User: The target is Anaphase-promoting complex, cyclosome, subunit 3, from Leptospira interrogans.

Target sequence: MSDKDKNKKFSSAKRRILQEINKENFLFALTLIDREISSGNEDPELYYNFAICCARTDNYKKCVSILEELLEKFPRFGERENSILMIVYALIQNKEYSKALDKCEERLKFQVDDLKILSMKAFALEKSGKVEEAIEIHKRILRLRPDYKNSLNSLGYLLLNQKNLIRKNGSWPLIV

Starting binder: MSELEEPLEREIDVSLSDYGSIEAVMRFLFRGRSQREEEEDEENEYYSRYDNLTPEERAEMRRLLLEALLEIFEEQ

Folding the sequences together gives this model.
Amino acid sequence: MSDKDKNKKFSSAKRRILQEINKENFLFALTLIDREISSGNEDPELYYNFAICCARTDNYKKCVSILEELLEKFPRFGERENSILMIVYALIQNKEYSKALDKCEERLKFQVDDLKILSMKAFALEKSGKVEEAIEIHKRILRLRPDYKNSLNSLGYLLLNQKNLIRKNGSWPLIV
Amino acid sequence: MSELEEPLEREIDVSLSDYGSIEAVMRFLFRGRSQREEEEDEENEYYSRYDNLTPEERAEMRRLLLEALLEIFEEQ
Repeated sequence: MSDKDKNKKFSSAKRRILQEINKENFLFALTLIDREISSGNEDPELYYNFAICCARTDNYKKCVSILEELLEKFPRFGERENSILMIVYALIQNKEYSKALDKCEERLKFQVDDLKILSMKAFALEKSGKVEEAIEIHKRILRLRPDYKNSLNSLGYLLLNQKNLIRKNGSWPLIV
Repeated sequence: MSELEEPLEREIDVSLSDYGSIEAVMRFLFRGRSQREEEEDEENEYYSRYDNLTPEERAEMRRLLLEALLEIFEEQ
């Protein structure tokens, strides 16, 4: 059976939910997801899509709880790496920086040069006010991959901000 | 020449929005962008972080970045 044949076997409900997510109709996708859960559907991809809709509707706490349960119940879930990135992002958006950093460190124990997780670690440090530590992470990323665009732009911005050119405190002393 | 500069400027603008770059990765991970909506949202996708830098600020950012990159790779 080819991979295309497997894709044709997607349930009508799963296909519709993905279509609505791709259209960014997250509230409607949530109604479809609720219907599937109420009918007893326990497919891990359903809960993965549930977490996506929660994050896109600013419910980061529920996004994290759904994904953590998903990864515990389904340790071989095919979107495990993406789920970890989503958890870290959601923790950062919910201002739980210590938990986000712990999650990054857990992943980095298995792959010390995971550039996406290193970028998320730098982002958490930046959002929590530890700008110099974030700069050092981006420098580390650029030593490993000199053309890593996220770090090129983040490092440039953080250096500019460190000069007080764009720091937000009500005043802009740049012209001076 | 200008055609090459235009794609580079677009890429730089997306990249200058660190929050927008993370949002683009998260949109891919979340599968939250349809093909049709991708076309409609492209010009608005990476705006909001830091209220768009002025040309002077972008030039200074590039200068600071180049200095940092030279420092990073002086040990070669």

Model: All structures and changes in binding described here are computed, not measured.

User: I need a binder at least as good as the start. Does L64T with I72Q clear that bar? Leu64 packs against the target's Leu159, Leu160 and Lys163, and Ile72 against its Lys139 and Arg143.

Model: No, it is predicted to fall short. No reliable pose emerges, perhaps because two polar side chains replace the hydrophobic anchors of the binder's third helix.

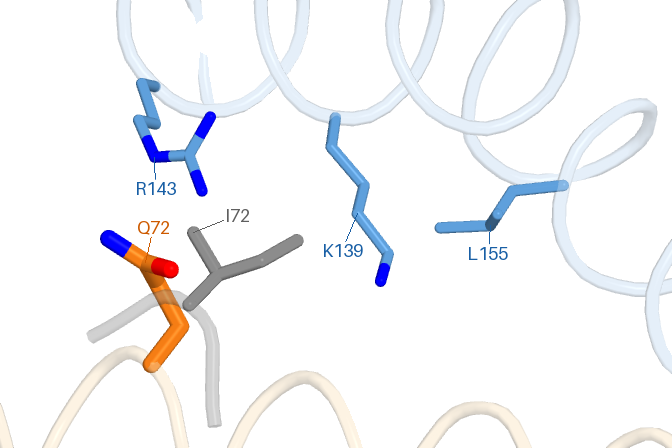
I72Q, laid onto the earlier pose, near target Lys139, Arg143 and Leu155, with the old side chain gray, the new orange and target residues blue. Here and below, any dashes link polar atoms that lie close in one sampled model; the discussion ignores those that don't recur across predictions.

User: Would I22M with L69I be an upgrade? Ile22 rests on target Met120 and Phe123, and Leu69 on target Leu152.

Model: Yes, a predicted upgrade, and both swaps carry forward. Met22 also reaches target Tyr89 and Ser119, while Ile69 only grazes target Leu142 and Leu152. Flexible methionine may fill its largely hydrophobic patch better, though neither swap is tested alone.

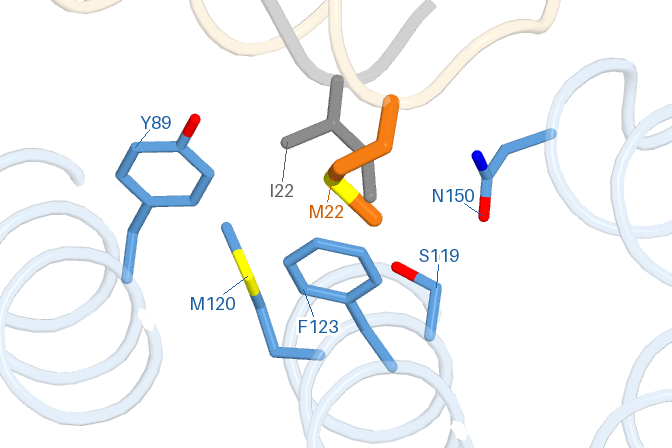
I22M near target Tyr89, Ser119, Met120 and Phe123.

User: What is the impact of R31V with R49E? Arg31 brushes target Ile21 and Arg56, and Arg49 lies against target Tyr157.

Model: Most likely negative for predicted binding. Val31 remains peripheral, Glu49 finds no lasting contact, and binder Ser15 loses its hold. Glutamate may suit the tyrosine ring less well than arginine does.

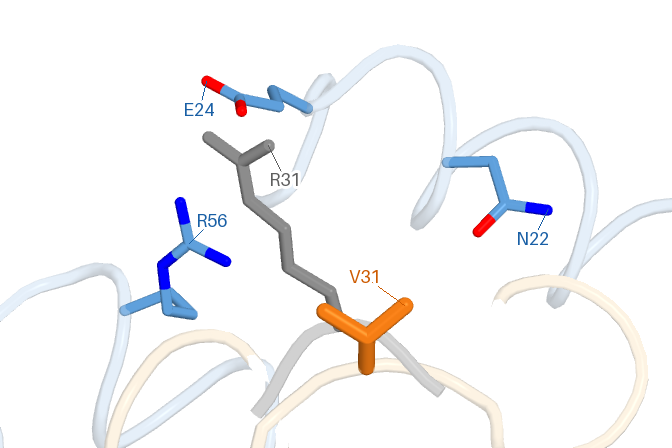
R31V near target Asn22, Glu24 and Arg56.

User: Does I12M with E60D at least match the best design so far? Ile12 grazes target Leu152, while Glu60 touches target Leu160 and forms a salt bridge with its Lys163.

Model: No, the mutant is predicted to fall short, and its placement is uncertain. Aspartate keeps the charge but may lack the reach, although Met12 could also be responsible.

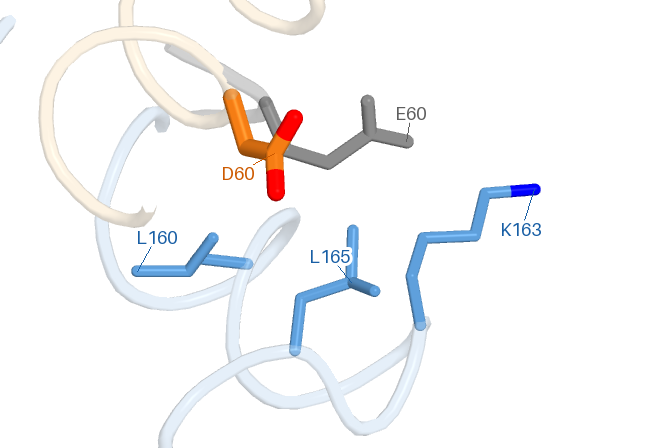
E60D near target Leu160, Lys163 and Leu165.

User: Suppose someone swaps in L16A and F73N. Leu16 contacts target Asn153, and Phe73 covers target Pro146. Is that an upgrade?

Model: No, a predicted downgrade. Neither new residue keeps a steady contact, and the binder shifts. Removing hydrophobic bulk at both sites probably loosens the fit.

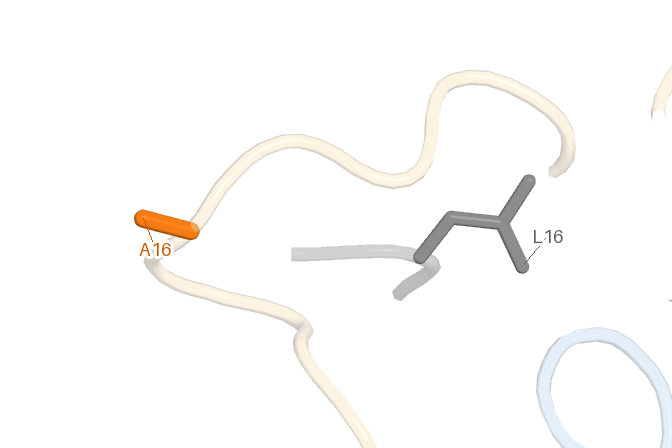
L16A, with the old binder laid onto the new pose and no target residue close enough to draw.

User: How would you describe the effect of L64S with F73Y? Leu64 now meets target Leu159 and Lys163, and Phe73 still meets target Pro146.

Model: Negative, by prediction, with no dependable pose. This echoes the threonine mutant, suggesting that binder position 64 needs more than a small polar residue, though Tyr73 may contribute.

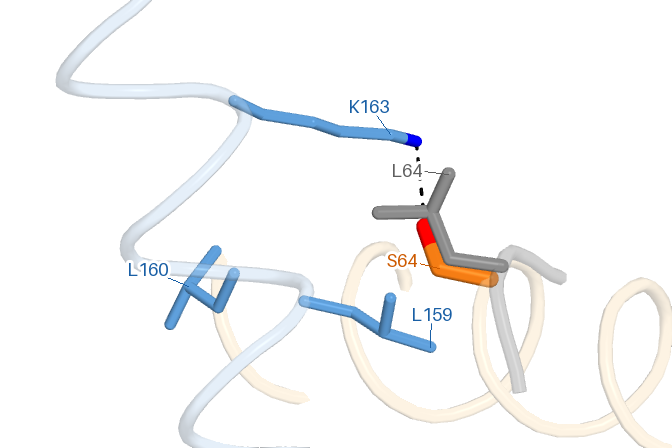
L64S near target Leu159, Leu160 and Lys163.

User: Does S15A with G20F hold up against the best design so far? Ser15 touches target Lys149 and Leu152, and its backbone hydrogen-bonds to target Asn153. Gly20's backbone bonds to target Asn150.

Model: Yes, and it is predicted to surpass it, so both swaps stay. Those contacts survive, and Phe20 adds packing on target Lys149 and Asn153. The ring plausibly covers lysine's hydrocarbon stem, while alanine suits a helix beside leucine.

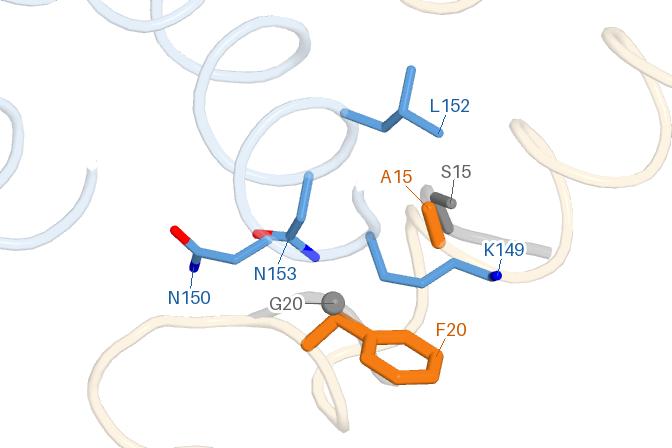
S15A and G20F near target Lys149, Asn150, Leu152 and Asn153.

User: Would A15S with R33K improve on that? Ala15 has the contacts just described, and Arg33 leans on target Asn22.

Model: No, the predicted downgrade is large. Lys33 makes a backbone hydrogen bond with target Arg56, but Ser15 retains only target Leu152, and binder Glu11 loses its salt bridge to target Lys149. Serine made the Asn153 bond in an earlier design, so it may not explain the drop alone.

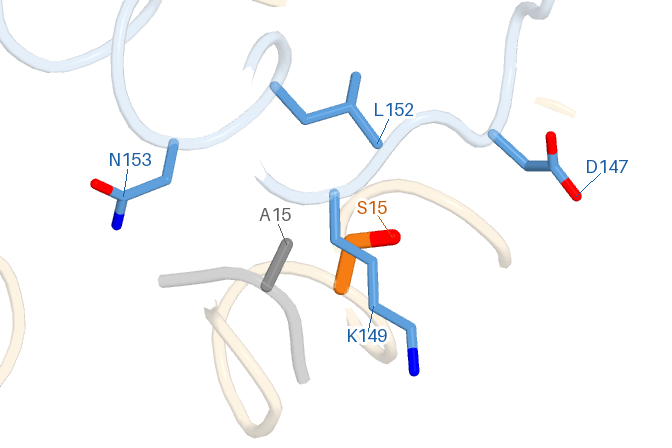
A15S near target Asp147, Lys149, Leu152 and Asn153.

User: What impact do F20Y and L64Y have? Phe20 packs on target Lys149 and Asn153, and Leu64 on target Leu159 and Lys163.

Model: Most likely negligible in the predictions, so neither is adopted. Tyr20 reproduces phenylalanine's contacts. Tyr64 adds target Leu160, but binder Glu60 loses that contact and its salt bridge. Both positions seem to tolerate an aromatic ring, though gains and losses may cancel.

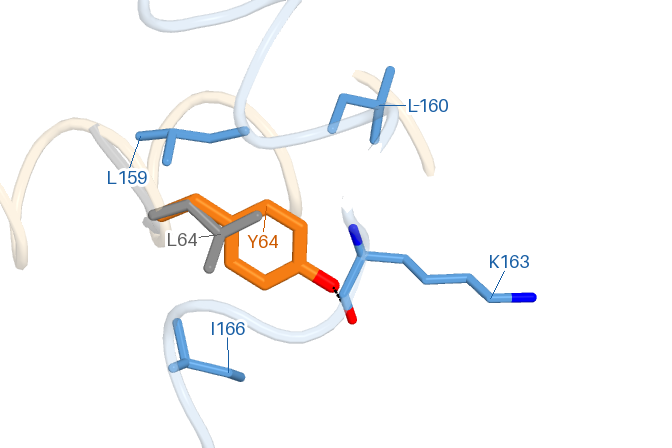
L64Y near target Leu159, Leu160, Lys163 and Ile166.

User: Is M26I with L29E at least as good as the best design so far? Met26 spans target Leu85, Met86, Tyr89 and Met120, and Leu29 touches target Asn82 and Met86.

Model: No, it is predicted to fall far short. Ile26 keeps only Tyr89 and Met120, Glu29 pairs with target Lys116, and binder Phe30 leaves target Ile52 and Ala55. The new salt bridge apparently cannot compensate for disturbed hydrophobic packing.

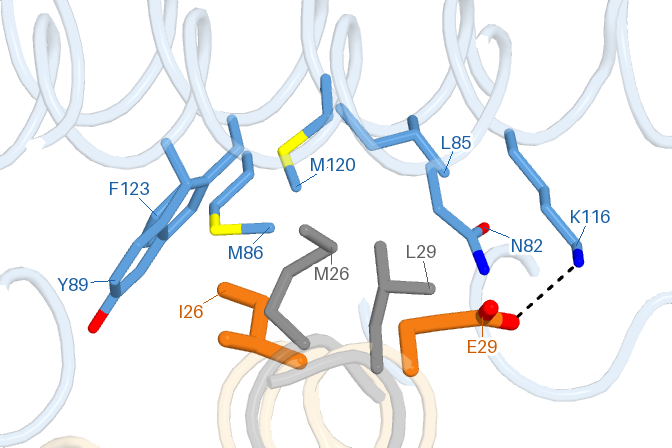
M26I and L29E near target Asn82, Leu85, Met86, Tyr89, Lys116 and Met120.

User: Would L29F with E60R be an upgrade? Leu29 sits on target Asn82 and Met86, and Glu60 pairs with target Lys163.

Model: No, a steep predicted downgrade. The binder shifts, Phe29 trades Met86 for target Leu85, and Arg60 loses the salt bridge and approaches target Arg167. Charge repulsion is a likely factor, possibly compounded by the bulkier ring.

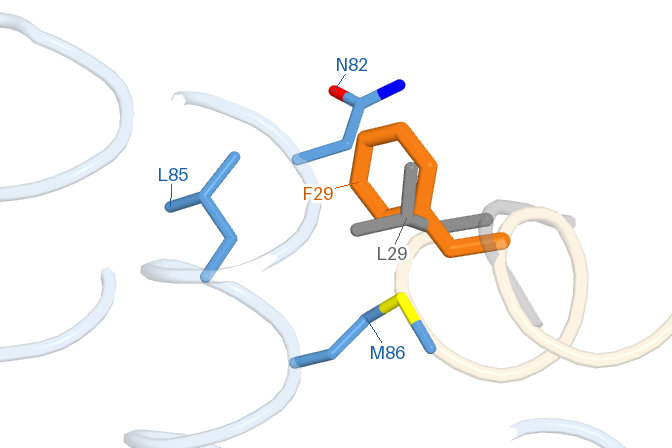
L29F near target Asn82, Leu85 and Met86.

User: How do M26A and A68V affect binding? Met26 contacts target Leu85, Met86, Tyr89 and Met120, while Ala68 just skims target Leu159.

Model: Positively, according to the prediction, and both carry forward. Ala26 touches only Tyr89, but binder Leu29 gains Leu85, Val68 reaches target Lys139, and binder Leu16 gains a backbone bond to target Asn153. Alanine may let its neighbors settle while valine fills a gap, but their shares cannot be separated.

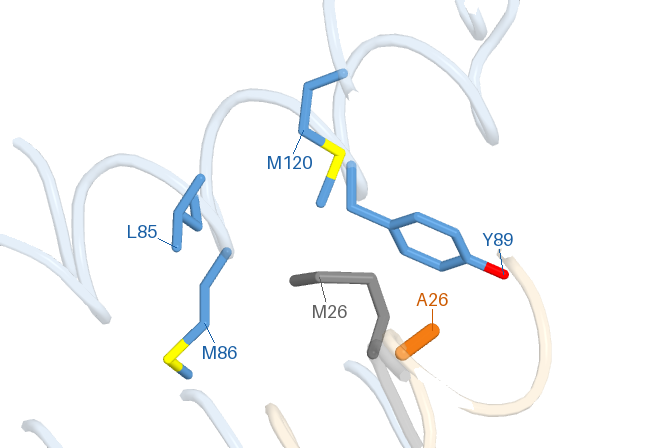
M26A near target Leu85, Met86, Tyr89 and Met120.

User: Does F20M with R27H meet the new standard? Phe20 lies on target Lys149 and bonds through its backbone to target Asn150. Arg27 hardly touches target Glu24.

Model: No, it is predicted to fall short. Met20 keeps those contacts and His27 has no steady partner, while binder Leu16 and Ser17 lose their backbone bonds to target Asn153. A ring at position 20 may support that stretch better than a flexible chain.

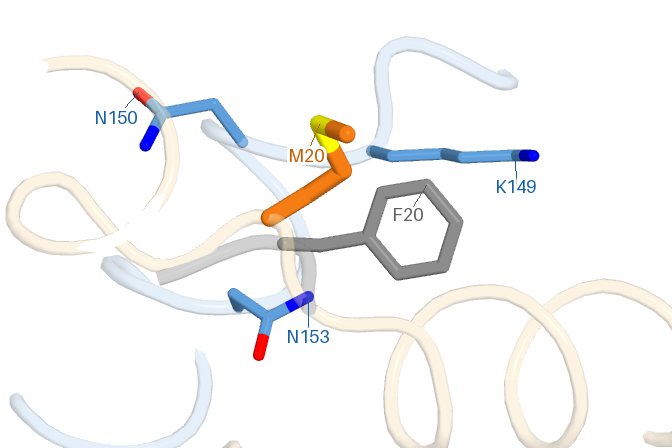
F20M near target Lys149, Asn150 and Asn153.

User: Suppose D18E and I69L go in. Asp18 has no stable target contact, and Ile69 rests on target Leu152. Is that an upgrade?

Model: No, a major predicted downgrade. Leu69 adds target Leu142, and Glu18 forms a salt bridge with target Lys149. However, binder Glu11 loses that lysine, and binder Leu16 and Ser17 lose their bonds to target Asn153. Glu18 may compete with Glu11, disrupting a better arrangement.

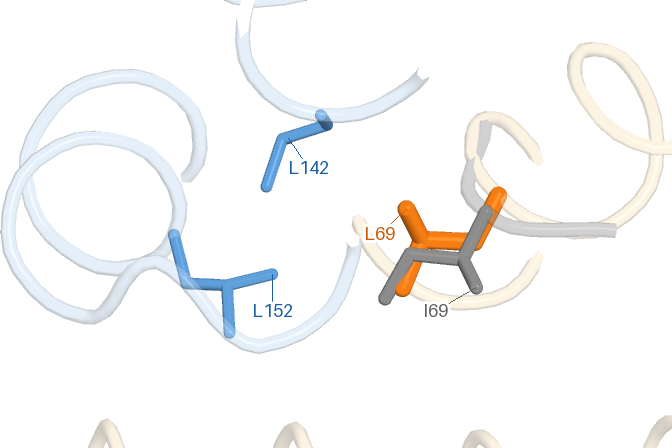
I69L near target Leu142 and Leu152.

User: What is the impact of F20L with R49W? Phe20 covers target Lys149, and Arg49 rests on target Tyr157.

Model: Strongly negative, in the prediction. Trp49 packs on target Gly156, Tyr157 and Leu160 and hydrogen-bonds to target Asn153. Yet Leu20 leaves Lys149, and binder Glu11's salt bridge and Ser17's bond to Asn153 disappear. Tryptophan may crowd that network, or leucine may fail to support it.

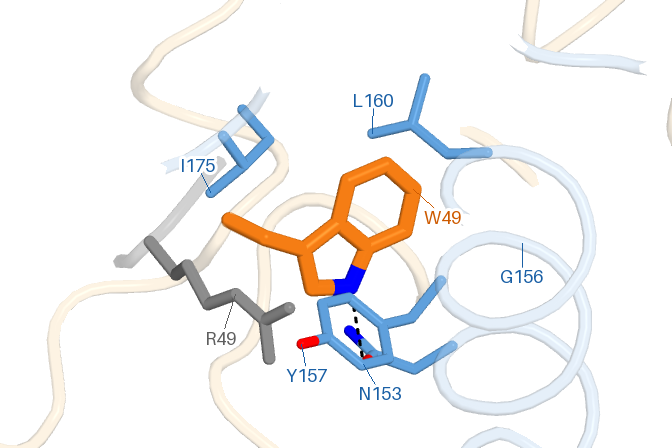
R49W near target Asn153, Gly156, Tyr157 and Leu160.

User: Does D18E with R49Y clear the bar of the best design so far? Asp18 lacks a steady partner, and Arg49 contacts target Tyr157.

Model: No, it is predicted to fall short. Tyr49 keeps Tyr157, but the binder shifts and its Ala15 loses target Leu152 and Asn153. Glu18 again takes target Lys149 while binder Glu11 loses it, which fits the idea of competition.

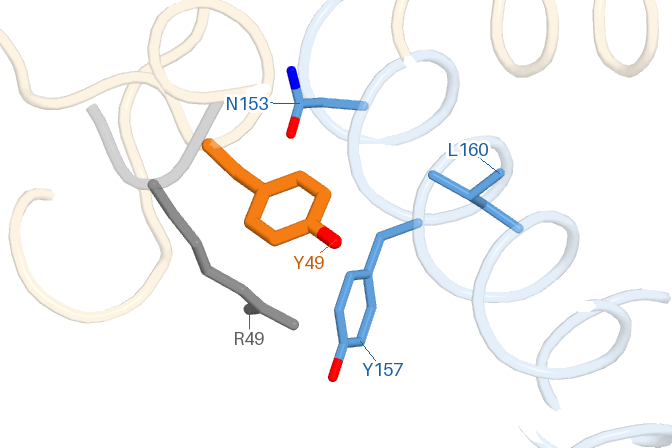
R49Y near target Asn153, Tyr157 and Leu160.

User: Would S21D with M22Q be an upgrade? Ser21 brushes target Asn150 and Asn153, and Met22 packs against target Ser119, Met120 and Phe123.

Model: No, a predicted downgrade. Asp21 holds no contact. Gln22 keeps Phe123 and hydrogen-bonds to Asn150, but gives up Ser119 and Met120. A polar amide probably suits this patch less well than methionine does.

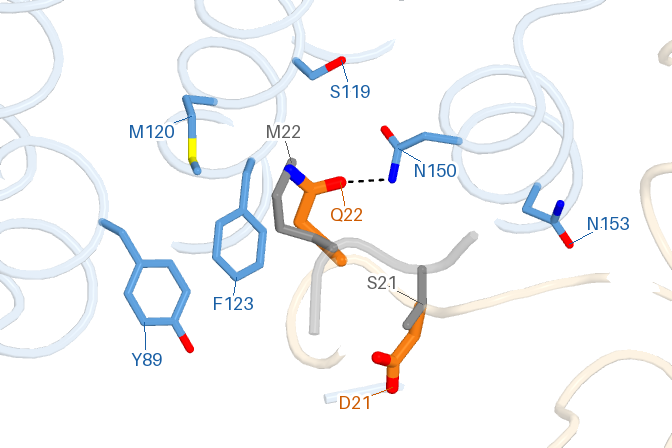
M22Q and S21D near target Tyr89, Ser119, Met120, Phe123, Asn150 and Asn153.

User: How would you describe the impact of V25M with A26F? Val25 grazes target Asn150, and Ala26 touches target Tyr89.

Model: Most likely negative for predicted binding. Met25 reaches target Met120 and Phe26 adds target Arg56, but binder Glu11, Ala15 and Leu16 lose contacts with target Lys149, Leu152 and Asn153, respectively. Extra bulk in the second helix may unseat the first.

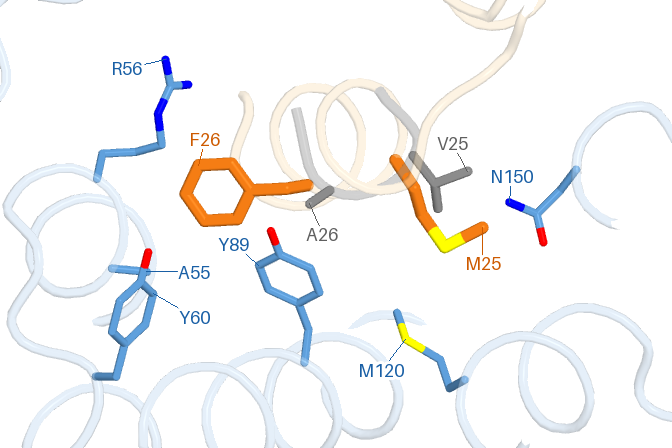
A26F and V25M near target Ala55, Arg56, Tyr60, Tyr89, Met120 and Asn150.

User: Which design is best overall?

Model: The one carrying S15A, G20F, I22M, M26A, A68V and L69I. It is predicted to bind far better than the start, with a confidently modelled interface.

Its sequence: MSELEEPLEREIDVALSDYFSMEAVARFLFRGRSQREEEEDEENEYYSRYDNLTPEERAEMRRLLLEVILEIFEEQ

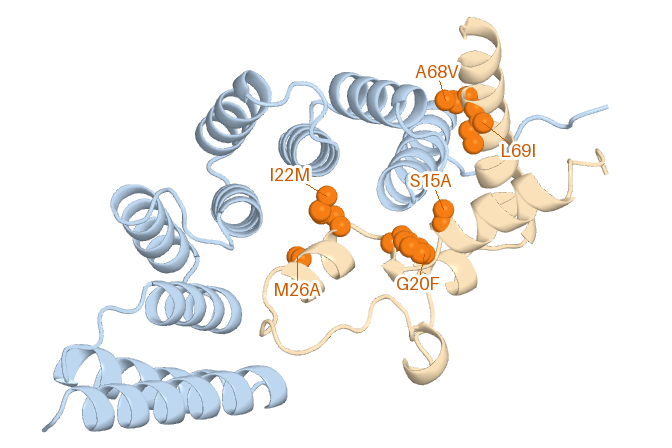
The final complex, with the target pale blue, the binder pale orange and side chains that differ from the start as orange spheres.

User: What does this target want from a binder?

Model: The predictions favor hydrophobic packing supported by precise polar contacts, though paired swaps make each position's preference an inference.

Around target Lys149 to Asn153, they favor binder Glu11 for the salt bridge, a small Ala15, an aromatic ring at 20, and backbone hydrogen bonds from residues 15 to 17 and 20.

In and just after the binder's second helix, they favor Met22 against target Met120 and Phe123, a small Ala26 against target Tyr89, and hydrophobic Leu29 and Phe30 around target Met86. Binder Arg49 does best left on target Tyr157.

In the third helix, they favor Glu60 opposite target Lys163, leucine or tyrosine at 64, and hydrophobic Met61, Leu65, Val68, Ile69, Ile72 and Phe73 along the target's surface from Lys139 to Leu160.

The predictions argue against small polar residues at binder position 64, a shorter or positive side chain at 60, polar replacements at 22, 29, 72 and 73, glutamate at 18, and added bulk at 25 and 26. New contacts repeatedly fail to pay off when the network around target Lys149 and Asn153 is lost.